The target is an HTH hxlR-type domain-containing protein from Halobacteria.

Target sequence: MQLVSIIGAHDSLRFAEIEEHLPTASTSTISKRLDEFEEAGLVSRTQYNEIPPRVEYALTDDGDEVRTRLEPLLEWATENS

Starting minibinder: SNEALKRAIREVFVEILGVDEDDVDDLVDEAFDQILNAIKASKVSAAEFNLFTLASILVNIVKKHRQ

The two are predicted to dock like this:
């Protein structure tokens, strides 16, 4: 189960929930990639004003379209490679 | 290789990431090579191949192209 597919399967996820789906990736790697995806417009980050503050990530329309277009490549790679 | 998969990469570059069509073919080839290398690495090590990795390859290629 992949990060972009994981977010797409849920409305939004907290960082800790994303980490649970990517147990072999380091926290800094996940954070860096989420920053890069946000900069590229594929992921949106929402901070809720709670105590402590809650941050959630969701796919944008562009992010969901990237997921959809790349999913066949993932299926090919996991089945034939 | 699969030409339909290269077309999907091309469409992400042009339609979503905003790469100029005049520049895109070399970037598609670079992306496909990096993707194949990532798949091979995932078979011989603990490195994972997933959509996160795929999207990161594409985004980083575009970022480098624009510097």
């Amino acid at each position: 189960m992949q990060l972009v597919s994981i977010i797409g399967a849920h409305d939004s996820l907290r960082f800790a929930e994303i980490e649970e789906h990517l147990p072999t990736a380091s926290t800094s790697t996940i954070s860096k990639r989420l920053d890069e995806f946000e900069e590229a417009g594929l992921v949106s980050r929402t901070q809720y004003n709670e105590i402590p503050p809650r941050v959630e990530y969701a796919l944008t329309d562009d992010g969901d379209e990237v997921r959809t277009r790349l999913e066949p490549l993932l299926e090919w790679a996991t089945e034939n490679s | 290789s699969n030409e339909a998969l290269k077309r999907a990469i091309r469409e992400v570059f042009v339609e979503i990431l905003g790469v100029d069509e005049d520049d895109v073919d070399d970037l598609v080839d670079e992306a496909f090579d990096q993707i194949l290398n990532a798949i091979k690495a995932s078979k011989v090590s603990a490195a994972e191949f997933n959509l996160f990795t795929l999207a990161s390859i594409l985004v980083n290629i575009v970022k480098k192209h624009r510097q």

All structures and binding effects here are computed predictions, not measurements.

## Mutant 1: V12K, F49Y

Following V12K and F49Y, the binder is predicted to bind far more weakly than its parent, the starting design. In the parent, Val12 rests against target Arg69 and Leu70, and Phe49 against target Leu74 and Ala77. Added polarity may suit these greasy contacts poorly, but the mutant has no reliable pose to inspect.

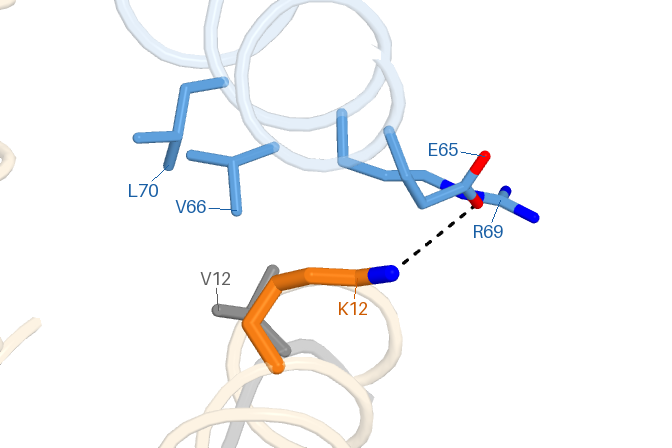
V12K near target Val66, Arg69 and Leu70, with the old side chain gray, the new one orange and target residues blue. Here and below, any dashes link polar atoms that lie close in one sampled model; the text goes by what most predictions agree on, which may be fewer bonds.

## Mutant 2: E48V, A55I, L58K

For the E48V, A55I and L58K mutant, predicted binding is much worse. The parent's Glu48 hydrogen-bonds to target Thr24, while its Ala55 and Leu58 meet target Phe37 and Leu70. The mutant cannot be placed confidently, so crowding at 55 and a buried charge at 58 are only possible causes.

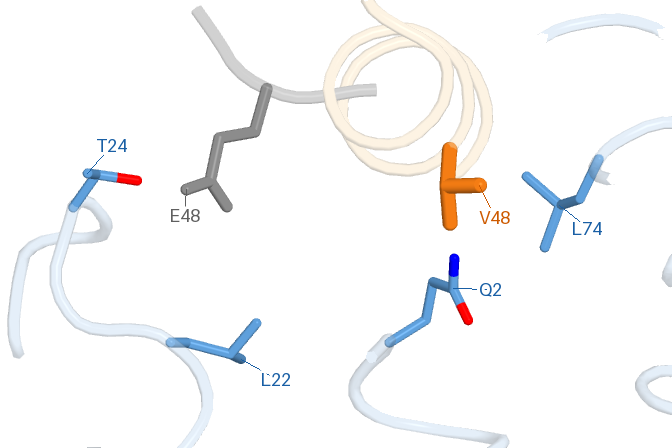
E48V laid onto the parent's pose, near target Gln2, Leu22, Thr24 and Leu74.

## Mutant 3: I16V, F49S

Introducing I16V and F49S is expected to lower binding. Binder Val16 keeps isoleucine's contacts with target Asp62, Glu65 and Val66. Ser49 gives up the ring's packing against target Leu74 and Ala77, a plausible cost, though the changes are not tested separately.

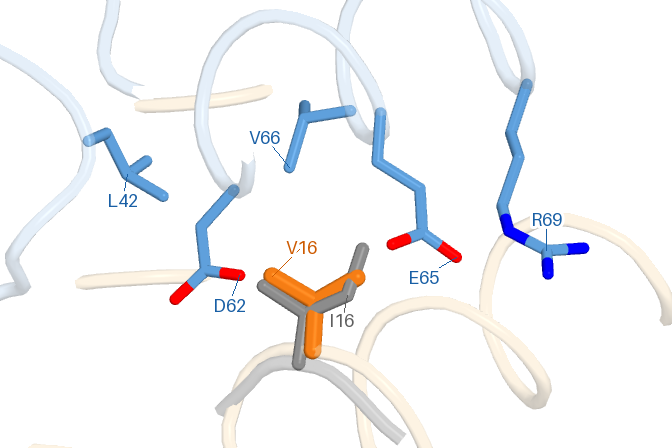
I16V beside target Asp62, Glu65 and Val66.

## Mutant 4: V12E, K43S, V59I

For V12E, K43S and V59I, the model expects binding to fall sharply. The parent's Lys43 touches target Ser81, and its Val59 sits against target Glu36, Phe37 and Ala40. No dependable pose emerges. Both charges tried at binder position 12 accompany large losses, hinting that it prefers a nonpolar side chain.

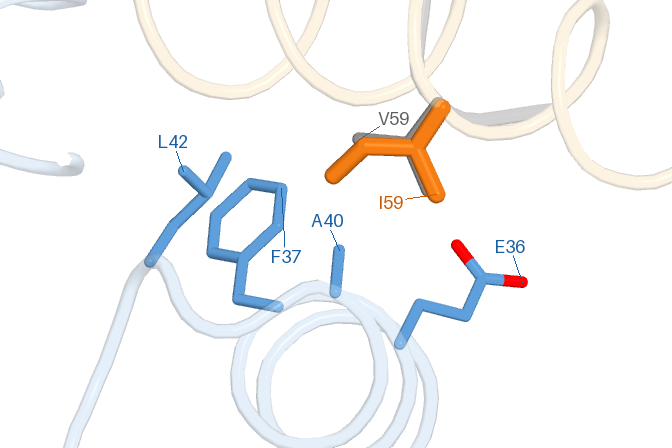
V59I beside target Glu36, Phe37 and Ala40.

## Mutant 5: I16V, K43E, E48F

With I16V, K43E and E48F, the predicted outcome is a large loss of affinity. These shorten a side chain on the binder's first helix, reverse a loop charge and replace the hydrogen-bond partner of target Thr24. The pose is too uncertain for contacts to explain the loss.

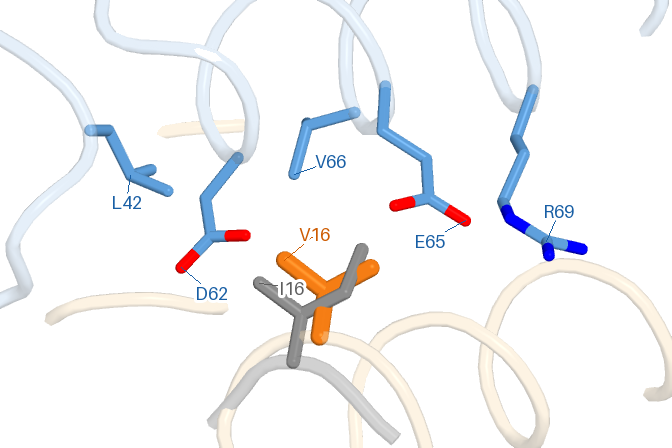
I16V among target Leu42, Asp62, Glu65 and Val66.

## Mutant 6: K43S, S56Q

Following K43S and S56Q, modelled binding is weaker. Binder Ser43 loses lysine's contact with target Ser81, and binder Glu48 stops packing against target Thr24. Gln56 reaches target Phe37 as well as serine's partner Arg33, apparently without making up the difference.

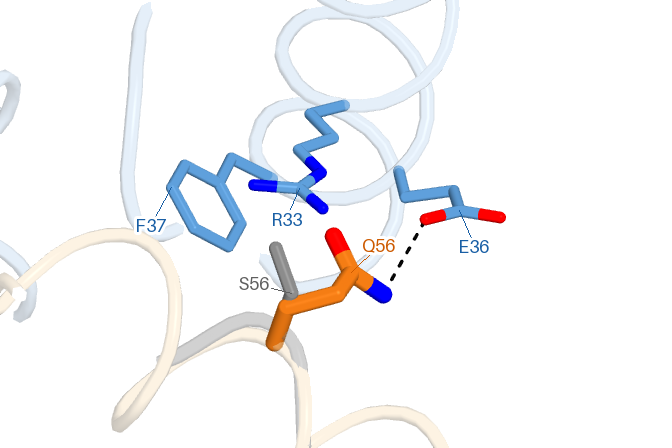
S56Q beside target Arg33, Glu36 and Phe37.

## Mutant 7: E48F, F49S, N50A

The E48F, F49S and N50A mutant is predicted to bind worse. Binder Phe48 trades target Thr24 for a largely hydrophobic patch of Leu13, Ile18 and His21. However, Ser49 and Ala50 only graze the target, and binder Leu51 and Phe52 lose contacts near its N-terminus. Those losses may outweigh the new packing.

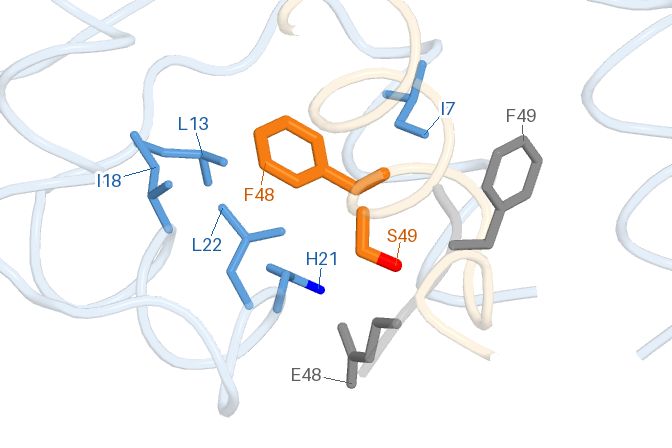
E48F and F49S near target Leu13, Ile18, His21 and Leu22, with the parent laid onto the new pose.

## Mutant 8: A47R, L54S

Introducing A47R and L54S raises predicted binding, and this mutant becomes the parent. Binder Arg47 reaches target Glu75, where alanine had no lasting contact. Leu54 touched target Leu70, Leu73 and Leu74, while Ser54 keeps only Leu74.

Meanwhile, binder Asn50 gains a hydrogen bond to target Thr78, and binder Phe52 meets target Leu22. Perhaps the smaller side chain and new charge together let the binder's third helix settle more favorably.

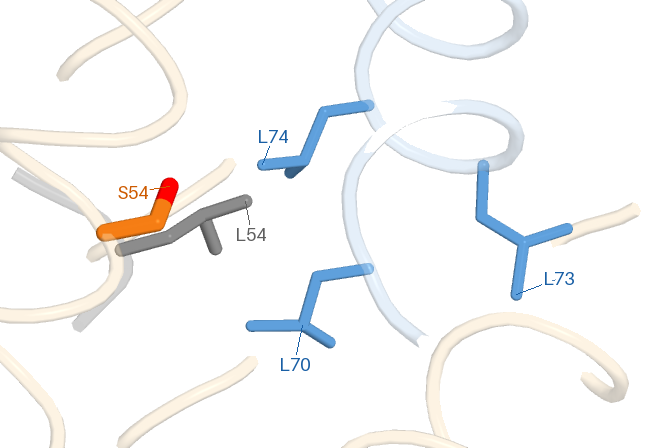
L54S beside target Leu70, Leu73 and Leu74.

## Mutant 9: I39T, V59L

For I39T and V59L, binding is expected to fall. Binder Ile39 lay against target Thr78, which the smaller, polar threonine only brushes. Leu59 adds target Leu42 to valine's contacts, but binder Asn60 loses its hydrogen bond to target Glu36. Either loss could matter.

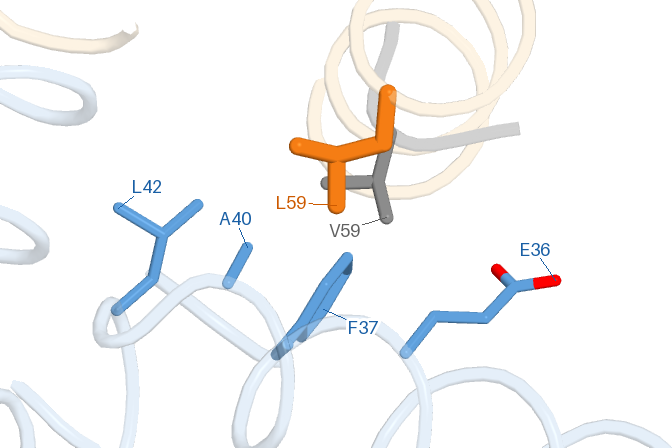
V59L beside target Glu36, Phe37, Ala40 and Leu42.

## Mutant 10: L5H, F49S

With L5H and F49S, the prediction is little change in affinity, so the parent stays. Binder His5 keeps target Leu73 and adds Trp76, while Ser49 retains little of phenylalanine's contact with target Leu22. A gain and a loss may be cancelling.

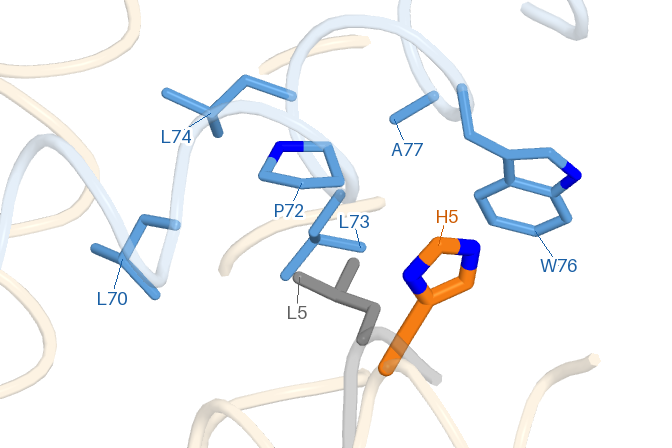
L5H near target Leu73 and Trp76.

## Mutant 11: L5H, E48F, N60R

Following L5H, E48F and N60R, the binder is predicted to bind more strongly, and all three carry forward. Binder His5 again reaches target Trp76. Where Glu48 only skimmed target His21, Phe48 nestles among target Ile6, Leu13, Ile18, His21 and Leu22. Arg60 swaps a hydrogen bond to target Glu36 for contact with the like-charged Arg33.

Covering the hydrophobic patch is an appealing explanation, but E48F also appears in mutants 5 and 7, so its surroundings seem to matter.

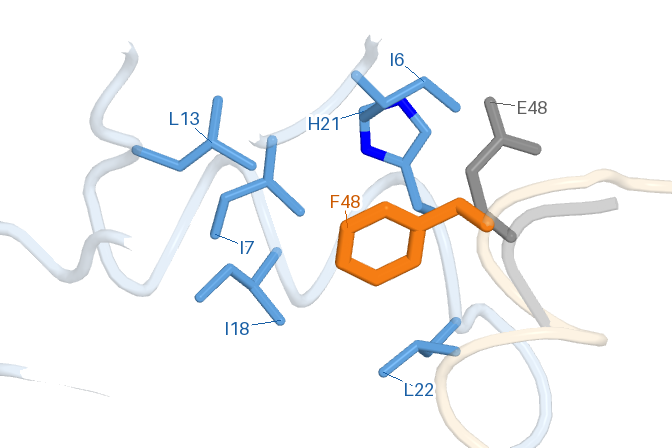
E48F among target Ile6, Leu13, Ile18, His21 and Leu22.

## Mutant 12: F48K, S56G

For the F48K and S56G mutant, computed binding is far worse. Binder Lys48 leaves the hydrophobic patch, which probably suits a charge poorly, and makes backbone hydrogen bonds with target Met1 and Gln2. Gly56 loses serine's hydrogen bond to target Arg33 and most of its contact with Phe37.

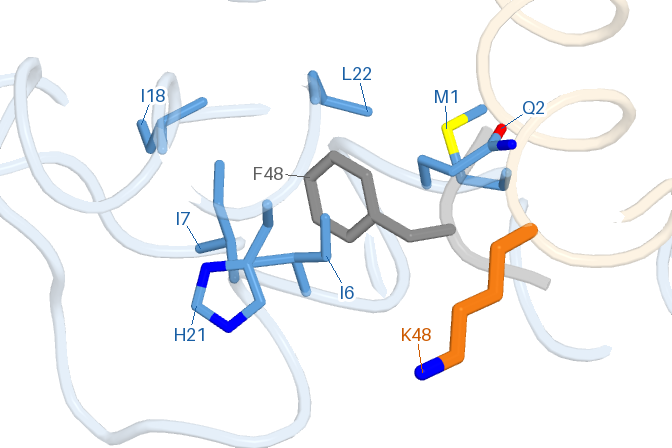
F48K with target Met1, Gln2, Ile18, His21 and Leu22.

## Mutant 13: L36M, L51W

Introducing L36M and L51W lowers predicted binding. Binder Met36 preserves contact with target Trp76 and Ala77. Trp51 keeps target Arg67 but exchanges Leu74 for the target's Phe37 and Leu59. Its bulk may unsettle its neighbors, since binder Phe48 loses target Leu13 and binder Phe52 loses target Leu34.

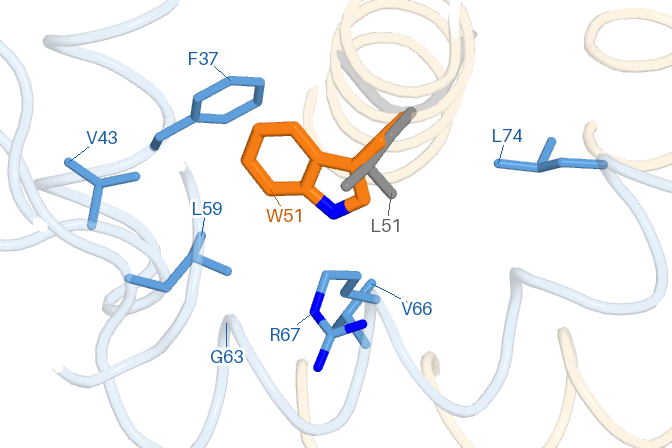
L51W among target Phe37, Leu59, Arg67 and Leu74.

## Mutant 14: I39V, S56G

For I39V and S56G, the model expects binding to hold roughly steady, and neither is kept. Binder Val39 stays on target Ala77, trading Leu74 for Thr78. Gly56 again loses the bond to target Arg33. That this is tolerated points to F48K as the likelier problem in mutant 12.

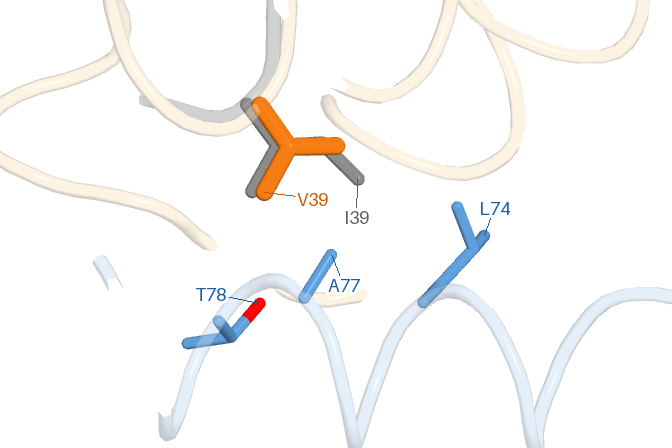
I39V beside target Leu74, Ala77 and Thr78.

## Mutant 15: F48Y, V59E

With F48Y and V59E, predicted affinity drops steeply. Binder Tyr48 abandons the hydrophobic patch for target Gln2, perhaps because its hydroxyl is hard to bury. Glu59 loses valine's packing against target Phe37 and brings a negative charge near target Glu36. Both could contribute.

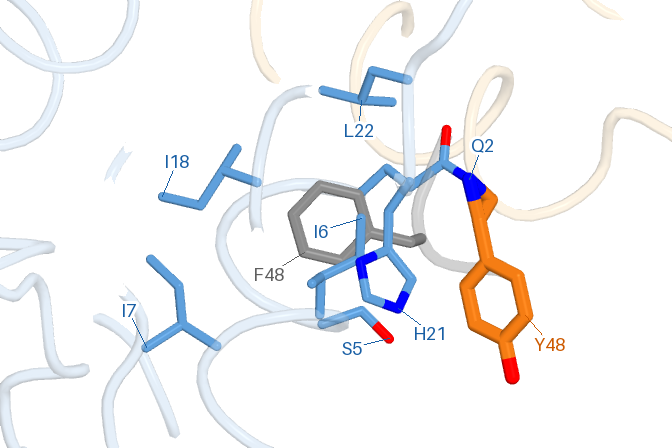
F48Y with target Gln2, Ile18, His21 and Leu22.

## Mutant 16: E15R, K63R

Following E15R and K63R, modelled binding is stronger, making this the parent. Binder Lys63 formed a salt bridge with target Glu36, and arginine's broader charged group bridges both Glu36 and Glu39. That may offset an apparent cost at target Arg69, which loses its salt bridges to binder positions 11 and 15 and now faces a like charge. Neither change is tested alone.

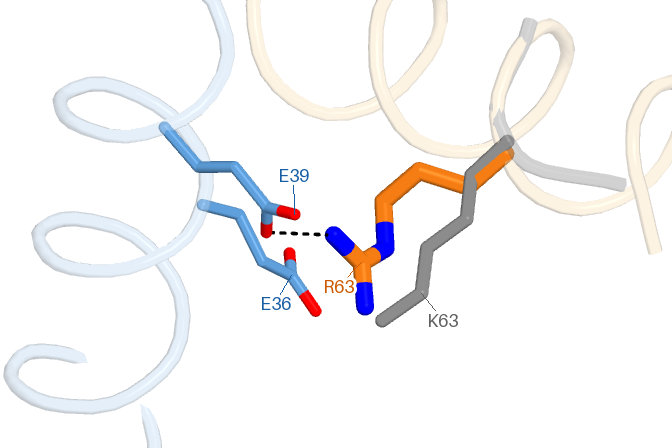
K63R beside target Glu36 and Glu39.

## Mutant 17: S54L, S56G

The S54L and S56G mutant is predicted to bind worse. Binder Leu54 meets target Leu70 and Leu73 instead of Leu74, Gly56 scarcely reaches target Phe37, and the pose shifts. Binder Arg47 also loses a salt bridge to target Glu71. Since mutant 14 tolerates S56G, the larger side chain at 54 is the likelier cause.

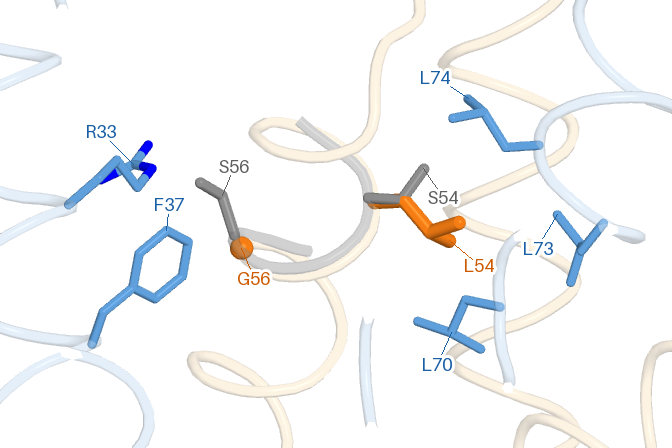
S54L and S56G with target Arg33, Phe37, Leu70, Leu73 and Leu74.

## What this target wants

The best design is mutant 16, which carries L5H, E15R, A47R, E48F, L54S, N60R and K63R. It has a confidently modelled interface and is predicted to bind far better than the start.

Final sequence: SNEAHKRAIREVFVRILGVDEDDVDDLVDEAFDQILNAIKASKVSARFFNLFTSASILVRIVRKHRQ

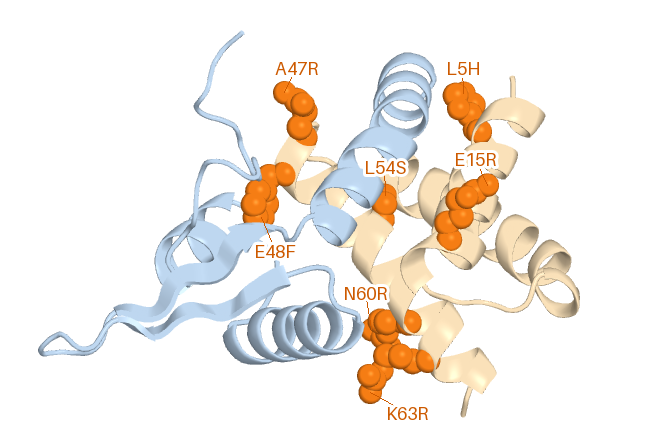
The final complex, with the target pale blue, the binder pale orange and side chains that differ from the start as orange spheres.

The predictions favor a hydrophobic face on the binder's third helix. Phe48 covers the patch around target Ile18 and Leu22, Phe52 and Val59 meet target Phe37, and Leu51 and Leu58 lie against target Leu74 and Leu70. From the other helices, His5, Val12, Ile16, Leu36 and Ile39 line the target's last helix.

Alongside that packing, they favor a small residue at binder position 54, Asn50 bonded to target Thr78, and arginines at 47 and 63 near target glutamates. They disfavor mutants with charges at binder positions 12, 58 or 59, lysine or tyrosine at 48, threonine at 39, or tryptophan at 51. Because every mutant combines changes, these single-position preferences remain inferences.